Scientist: The target is a WGR domain-containing protein from Candidatus Bandiella numerosa.

Target sequence: MTNSLKYKAKYSSALPVIQSHLWKRYYFESKDRYYIVILQQDLFHEWSIIKCYGGKDNKLGNLIIQSCDSYDEAINEIEEIKKTRKAHKYVLKYRK

Starting minibinder: MKRELTEEELEIFAELAERYNSGMRKLRAISAAGIRTPKEKIIELLNEVEDAREQLAELVEAVQ

The predicted pose of the binder on its target:
């Protein structure tokens, strides 16, 4: 069975709701480190926070994906991340 | 206002959804392994996932 048939069975009667305006992407950096945070919803409406971080001069990076039970929990976690990054001397730099 | 997707729209949706899911599967595997990974590879996967997600959003808005 092709992936197309699987998705046709899932979505034949209704489109998924994709709330792209609620997705967030933050880029933080300090003198020698970076920290990227992405809030997104998957095709099954589950919220996740993707965190990618490391040293700017390091070829290797770390990746953590954290599942969230709701959008409100995800936003609370994002606000905690902002506080922690600021406390560790990171500055938020936005990519448009 | 909802409507049924055409056969062509379903095929486009399925291709984008699989691209998104494949990229997320790779990212989740990296996260689960807990192993530091080439930064360039992580960024490539993140961009691939984001691109697919944006195209999915555009498709869904166009048919709603």

Colleague: All structures and outcomes here are computed predictions, not measurements, and real binding may differ.

Scientist: What does the first candidate, L27A, do?

Colleague: Leu27, in the binder's first helix, rests against target Leu63. With alanine there, predicted affinity rises, and this becomes the template, the design that further mutations build on. Ala27 only grazes target Leu63 and Ile65, but binder Leu46 now reaches that leucine, and binder Lys39 settles against target Lys59 and Leu60. A smaller side chain may let the surrounding residues seat better.

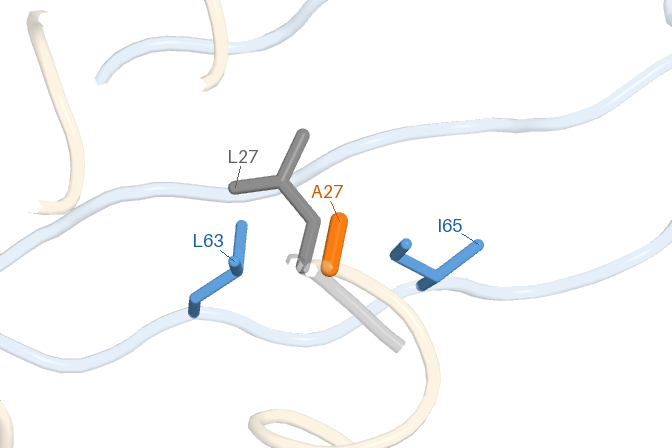
L27A, with the old side chain in gray, the new one in orange, and target Leu63 and Ile65 in blue. Only one of the repeated predictions is pictured each time, with dashes for its possible hydrogen bonds; the text counts only contacts that most of the models share.

Scientist: What about I43S+R53S, both in the second helix?

Colleague: Binder Ile43 has no lasting contact with the target, while Arg53 lies against target Trp23 and Gln40. The pair is predicted to be helpful and joins the template. Ser43 still has no partner, Ser53 keeps target Trp23, and binder Tyr20 loses its hydrogen bond to target Gln40. Removing a long, charged side chain may ease crowding, though neither mutation can be credited alone.

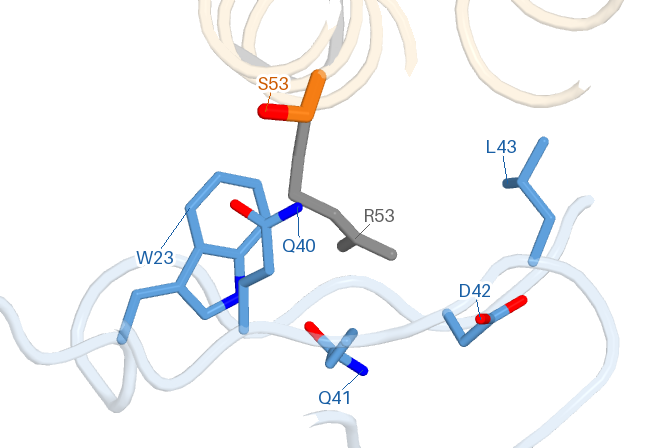
R53S beside target Trp23, Gln40, Asp42 and Leu43.

Scientist: M24F+A52G changes one residue in each helix. How does it fare?

Colleague: Binder Met24 touches target Ile65, and Ala52 makes no regular contact. Predicted affinity falls sharply. Phe24 retains target Ile65 and adds Asp42, while binder Ile30 and Ser31 lose their packing on target Leu63 and Ile65, respectively. The rigid ring may displace the first helix, and glycine may loosen the second; either could be responsible.

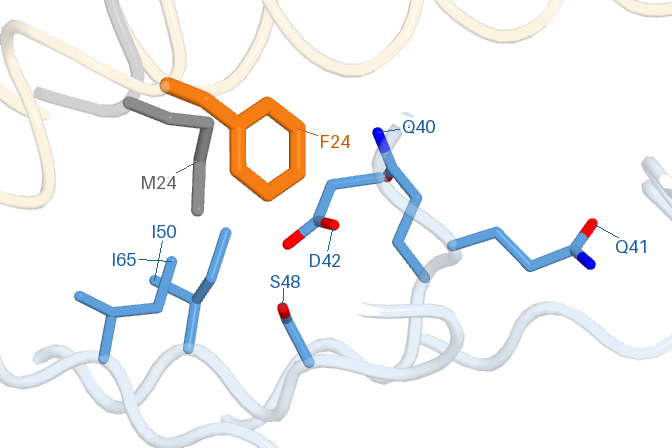
M24F among target Asp42, Ser48, Ile50 and Ile65.

Scientist: And I30T+R36W+E61A?

Colleague: Ile30, in the binder's first helix, meets target Leu63. Arg36, in the connecting loop, lies along target Leu60 and Asn62, and Glu61, in the second helix, hydrogen-bonds to target Ser20. The predicted effect is negative. Thr30 keeps its partner and Trp36 spreads onto target Tyr53, Gly54 and Gly61, but Ala61 loses the hydrogen bonds. That loss, or the more polar threonine against a leucine, may outweigh the tryptophan's wider reach.

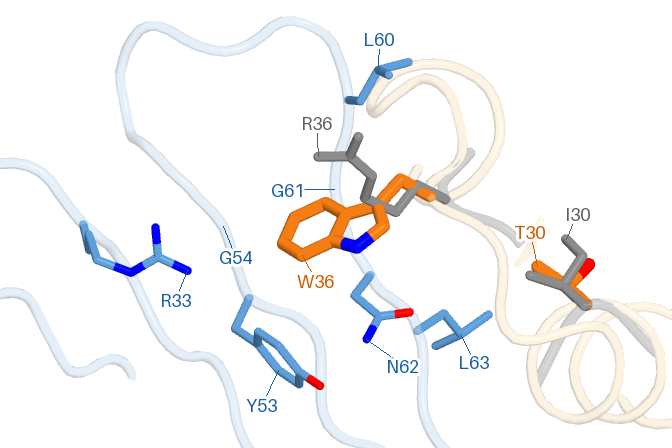
R36W and I30T near target Tyr53, Leu60, Asn62 and Leu63.

Scientist: What happens with T37L in that same binder loop?

Colleague: Thr37 forms a main-chain hydrogen bond with the backbone of target Gly61. The mutation is predicted to be harmless, but with no gain the template keeps threonine. Leu37 makes the same bond, which probably explains the tolerance, since neither side chain takes part in it.

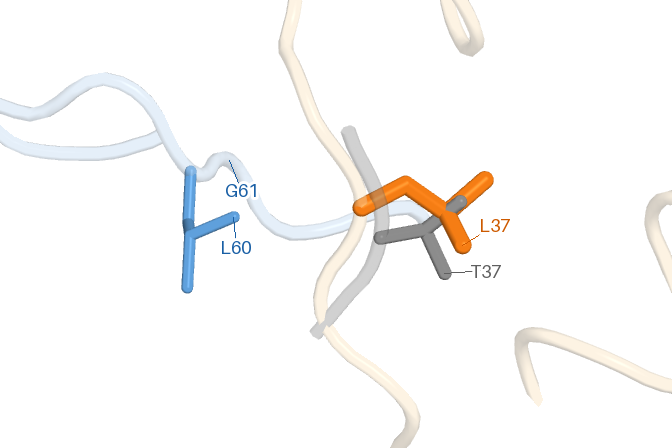
T37L next to target Leu60 and Gly61.

Scientist: Suppose the first helix takes M24E.

Colleague: That replaces the methionine leaning on target Ile65, and predicted affinity falls. Glu24 sits near target Asp42, and binder Tyr20 loses its hydrogen bond to the backbone of target Gln41. Repulsion between the two negative charges is a likely cause.

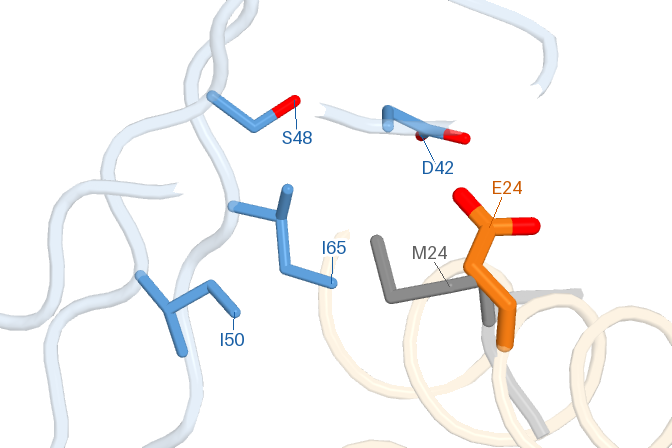
M24E with target Asp42, Ser48, Ile50 and Ile65.

Scientist: Earlier in that helix, what comes of F13Y+A14V+A17S?

Colleague: Binder Phe13 nestles against target Tyr11, Leu15 and Pro16, Ala14 against target Ser4 and Lys8, and Ala17 against target Tyr7. Predicted affinity is about level, so the template stands. Tyr13 keeps target Leu15 and Pro16, Val14 takes over target Tyr7, and Ser17 just brushes target Phe44. This patch seems able to trade contacts when the changes in size are modest.

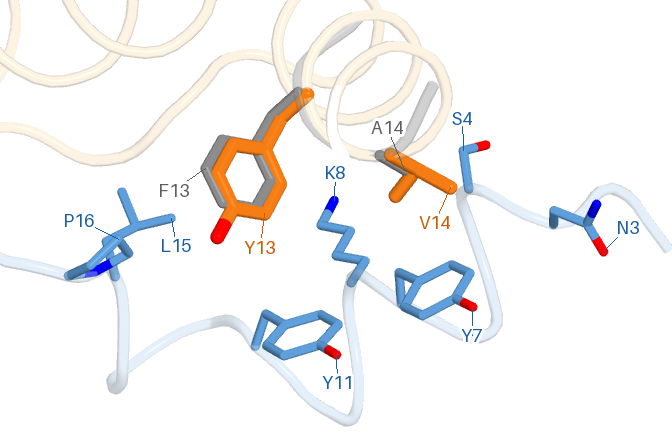
F13Y and A14V facing target Tyr7, Lys8, Tyr11, Leu15 and Pro16.

Scientist: E18A+Y20F+N21L makes the first helix less polar. What follows?

Colleague: Binder Glu18 touches target Tyr7. Binder Tyr20 bonds to the backbone of target Gln41 and rests on Leu43, while binder Asn21 hydrogen-bonds to target Tyr7 and touches Phe44. The predicted effect is neutral, and nothing is adopted. Ala18 meets target Asn3 and Tyr7, Phe20 meets target Gln40, Asp42 and Leu43, and Leu21 meets target Tyr7, Leu43 and Phe44. Added packing may compensate for the missing hydrogen bonds.

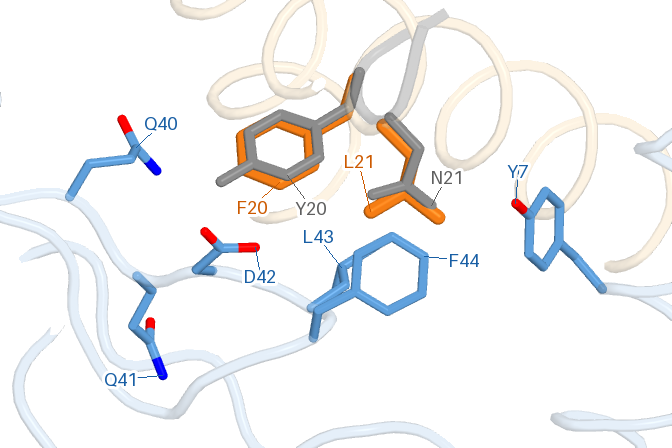
Y20F and N21L alongside target Tyr7, Gln41, Leu43 and Phe44.

Scientist: How about E15A+E54R, which removes an acid from each helix?

Colleague: Both are marginal in the template: Glu15 skims target Ser4, and Glu54 skims target Trp23 and Lys96. Predicted affinity hardly moves, and the glutamates stay. Ala15 remains lightly against target Ser4, and Arg54 against target Trp23. Such glancing contacts probably contribute little, even when a charge is reversed.

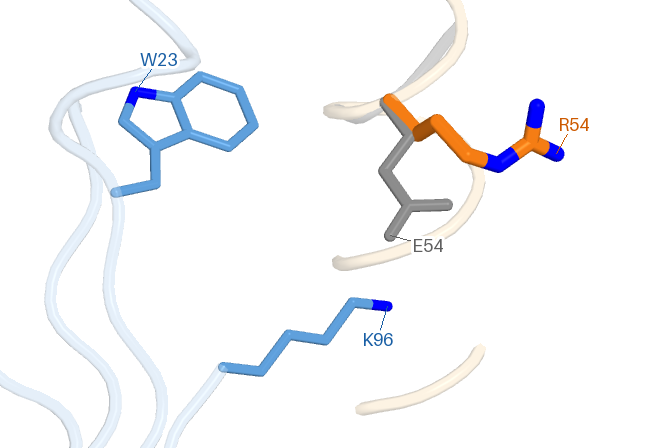
E54R near target Trp23 and Lys96.

Scientist: What do the predictions say for L5F+A17L+Y20L?

Colleague: Leu5, in the binder's opening loop, contacts target Leu15. Binder Ala17 sits on target Tyr7, and Tyr20 engages target Gln41 and Leu43. This candidate is predicted to be harmful. Phe5 keeps its partner, Leu17 shifts to target Pro16 and Leu43, and Leu20 holds target Leu43 without the hydrogen bond. Binder Glu7 and Glu11 lose their salt bridges to target Lys8. Extra bulk may shift the start of the helix, or the ring at binder position 20 may be missed.

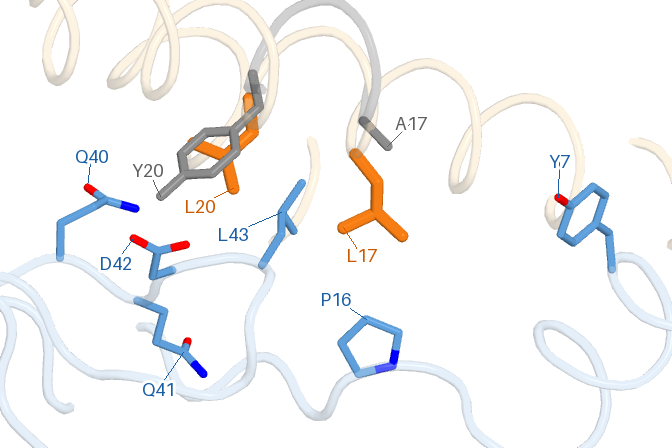
Y20L and A17L with target Tyr7, Pro16, Gln41 and Leu43.

Scientist: And the candidate A14G+E18A+K39Y?

Colleague: Binder Ala14 touches target Ser4 and Lys8, and Glu18 touches target Tyr7. Lys39, at the start of the binder's second helix, lies against target Tyr34, Lys59 and Leu60 and hydrogen-bonds to the target backbone at Gly55, Lys56 and Asn58. The combination is predicted to be harmless, though it isn't kept. Gly14 makes only faint contact, and Ala18 adds target Asn3. Tyr39 gives up those hydrogen bonds but retains a main-chain bond to target Lys59 and presses on target Tyr34 and Cys52, which may make up the difference.

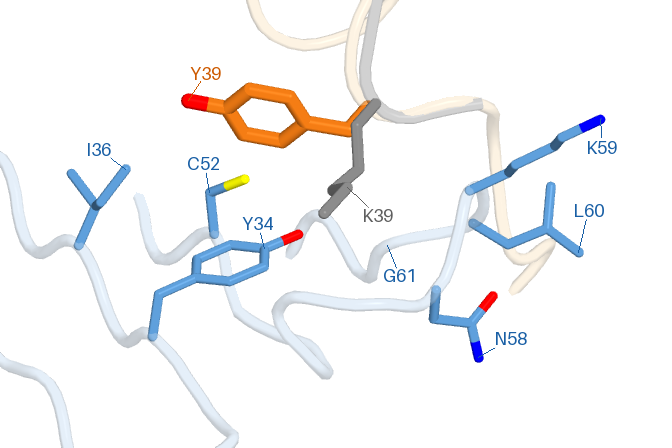
K39Y amid target Tyr34, Cys52, Asn58 and Lys59.

Scientist: What does L56P do in the second helix?

Colleague: Binder Leu56 is paired with target Leu43. The predicted effect is strongly negative. Pro56 has no stable contact, and distant contacts between the binder's first helix and target Tyr7, Lys8 and Ser12 also drop out. Proline lacks the backbone hydrogen that a helix needs, so distortion is plausible, especially as E15A+E54R loses the same leucine pairing at no evident cost.

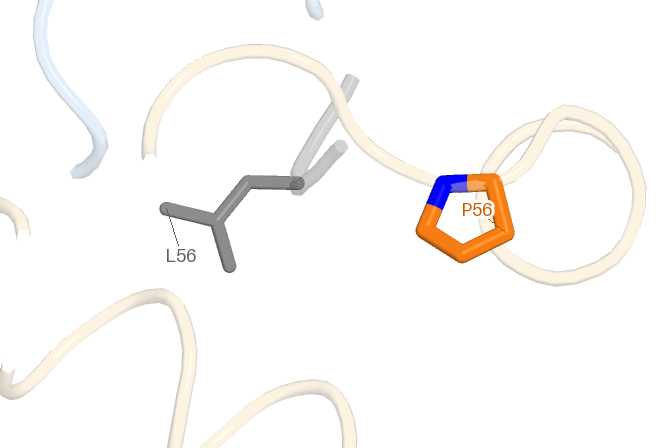
L56P, with the old binder laid onto the new pose and no target residue near enough to draw.

Scientist: Where does F13Q+N21Y+R36A lead?

Colleague: Binder Phe13 covers target Tyr11, Leu15 and Pro16, Asn21 engages target Tyr7 and Phe44, and Arg36 lines target Leu60 and Asn62. Here predicted affinity falls. Gln13 scarcely reaches target Leu15, Tyr21 finds no steady partner, and Ala36 keeps only target Leu60. Binder Arg28 also loses its salt bridge to target Asp42. Contact thins at every mutated site, so the cost may be shared.

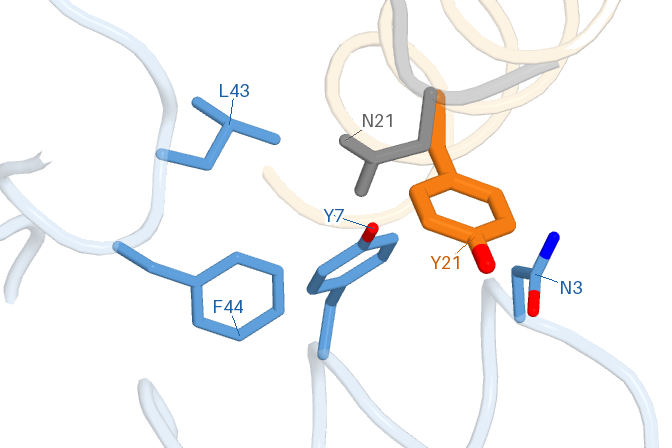
N21Y with target Asn3, Tyr7, Leu43 and Phe44.

Scientist: Take L10D+F13Y+A17W, all in the first helix.

Colleague: Binder Leu10 rests on target Lys8 and Ser12, Phe13 on target Tyr11, Leu15 and Pro16, and Ala17 on target Tyr7. These mutations together are predicted to be harmful. Asp10 and Tyr13 touch only target Tyr11, Trp17 moves to target Leu43, and binder Leu5 leaves target Leu15. Because F13Y is tolerated in an earlier candidate, the new charge or the bulky tryptophan is the likelier cause.

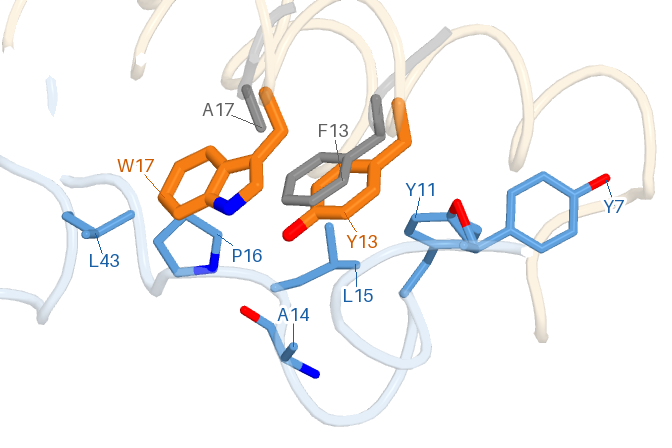
F13Y and A17W near target Tyr7, Tyr11, Leu15, Pro16 and Leu43.

Scientist: What is expected of L5V+L56D?

Colleague: These binder leucines contact target Leu15 and Leu43, respectively. Predicted affinity falls steeply. Val5 gains contacts along target Ser12 through Leu15, including a backbone hydrogen bond, but Asp56 has no settled partner, and binder Ser53 and Ala57 come off target Trp23. Aspartate suits neither a hydrophobic neighbor nor the middle of a helix, making L56D the main suspect, although it isn't tested alone.

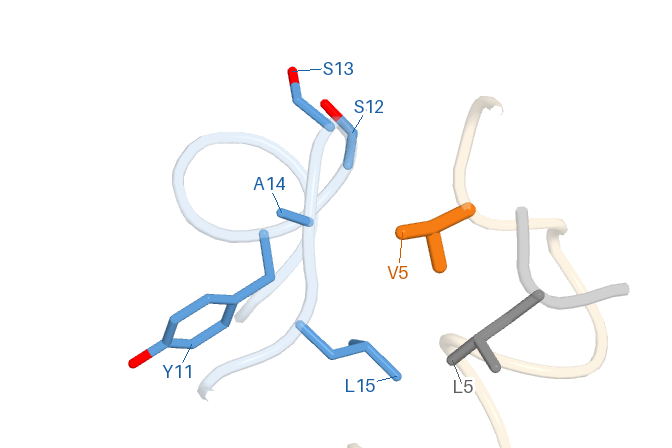
L5V along target residues Tyr11 through Leu15.

Scientist: How does S31D+E61A compare with the template?

Colleague: Ser31, late in the binder's first helix, fits against target Ile64 and Ile65 and bonds to the latter's backbone. Binder Glu61 bonds to target Ser20. The pair has a negative predicted effect. Asp31 keeps the hydrogen bond but no longer packs against target Ile65, and Ala61 disengages. A charge beside isoleucines may be unfavorable. Both candidates with E61A do worse, which is suggestive, but both carry other mutations.

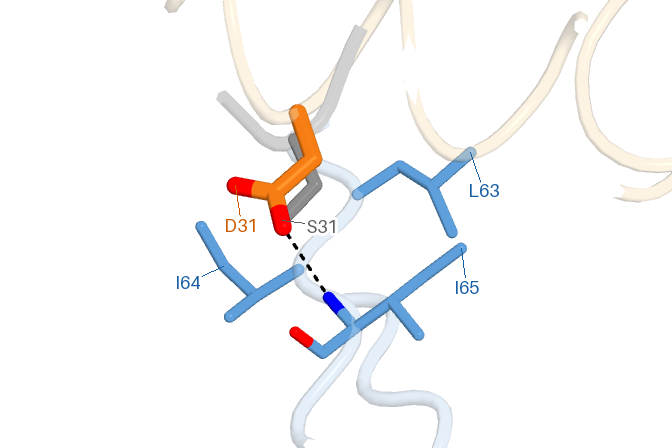
S31D beside target Leu63, Ile64 and Ile65.

Scientist: What about F13Y+Y20W+E48D?

Colleague: Binder Phe13 lies on target Tyr11, Leu15 and Pro16, and binder Tyr20 bonds to target Gln41 and touches Leu43. Glu48, in the binder's second helix, has no regular partner. Predicted affinity rises, making this the new template. Tyr13 holds target Leu15 and Pro16, and Asp48 stays unengaged. Trp20 gives up the hydrogen bond but spans target Trp23, Asp42 and Leu43. Its broader ring is a plausible source of the gain, though no candidate isolates it.

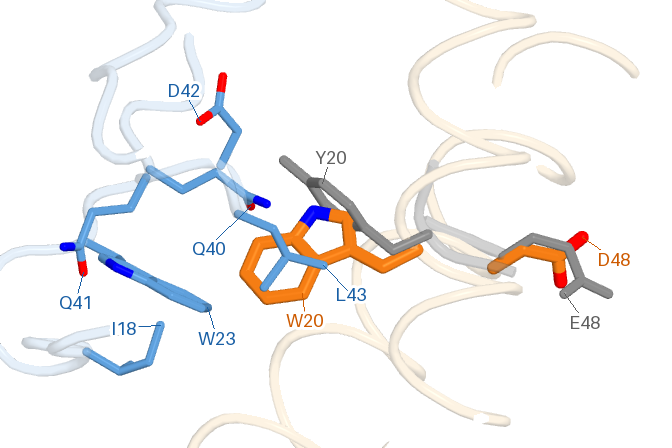
Y20W and E48D with target Ile18, Trp23, Asp42 and Leu43.

Scientist: And E61N, toward the end of the second helix?

Colleague: In this template, binder Glu61 touches target Ile18 and hydrogen-bonds to both the backbone and side chain of target Ser20. Predicted affinity is essentially unchanged, so glutamate remains. Asn61 bonds to the backbone of target Ile18 instead, and binder Ala57 and Val60 gain packing on target Ile18 and Leu15, respectively. One polar attachment may substitute for another.

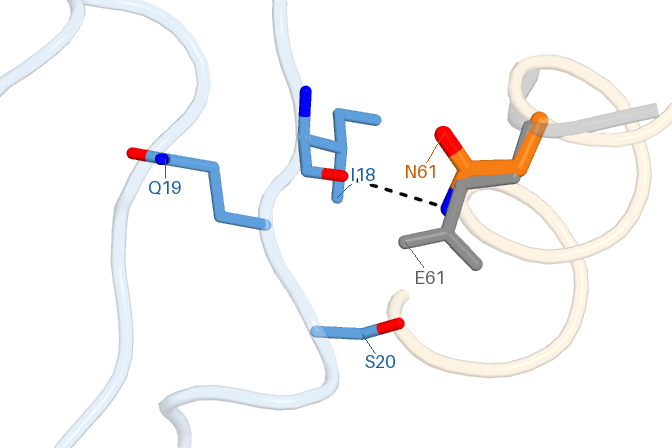
E61N next to target Ile18, Gln19 and Ser20.

Scientist: Which design comes out best overall?

Colleague: The one carrying F13Y+Y20W+L27A+I43S+E48D+R53S. Its predicted affinity is far above that of the starting design, and its interface is modelled with confidence.

Final sequence: MKRELTEEELEIYAELAERWNSGMRKARAISAAGIRTPKEKISELLNDVEDASEQLAELVEAVQ

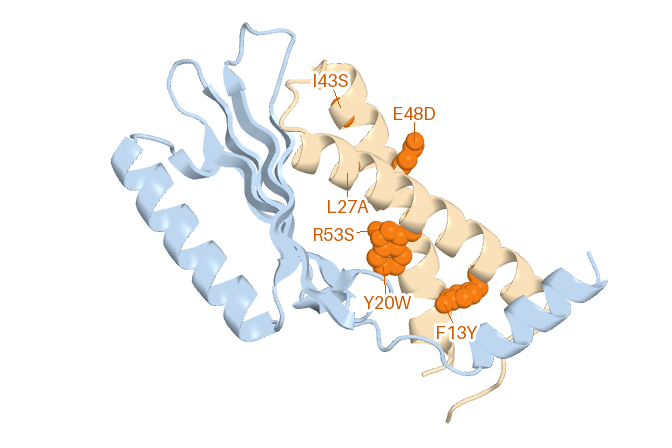
The whole final complex, with the target in pale blue, the binder in pale orange, and side chains that differ from the start as orange spheres.

Scientist: So what does this target want from a binder?

Colleague: The predictions favor two intact helices that cover its hydrophobic patches. An aromatic ring suits binder position 20, with tryptophan reaching target Trp23 and Leu43 in the best design. Phenylalanine or tyrosine suits position 13, over target Leu15 and Pro16. Binder Leu5, Met24, Ile30, Ile42, Leu46 and Leu56 supply further nonpolar packing. Small side chains are favored at binder position 27 and possibly 53, and Ser31 fits closely against target Ile65.

Among the polar contacts, the best model pairs binder Arg28 with target Asp42, and binder Glu50 with target Arg25 and Lys96, though neither binder residue is varied. Binder positions 37 and 39 hold the target's Lys59 to Gly61 loop through backbone bonds and tolerate the replacements tried, while position 61 seems to prefer a side chain that can hydrogen-bond.

The predictions argue against an acid at binder position 24, near target Asp42, and strongly against proline at 56. With less certainty, because the mutations come in groups, they also discourage aspartate at binder positions 10, 31 and 56, large side chains at 17, phenylalanine at 24, glycine at 52 and loss of the ring at 13.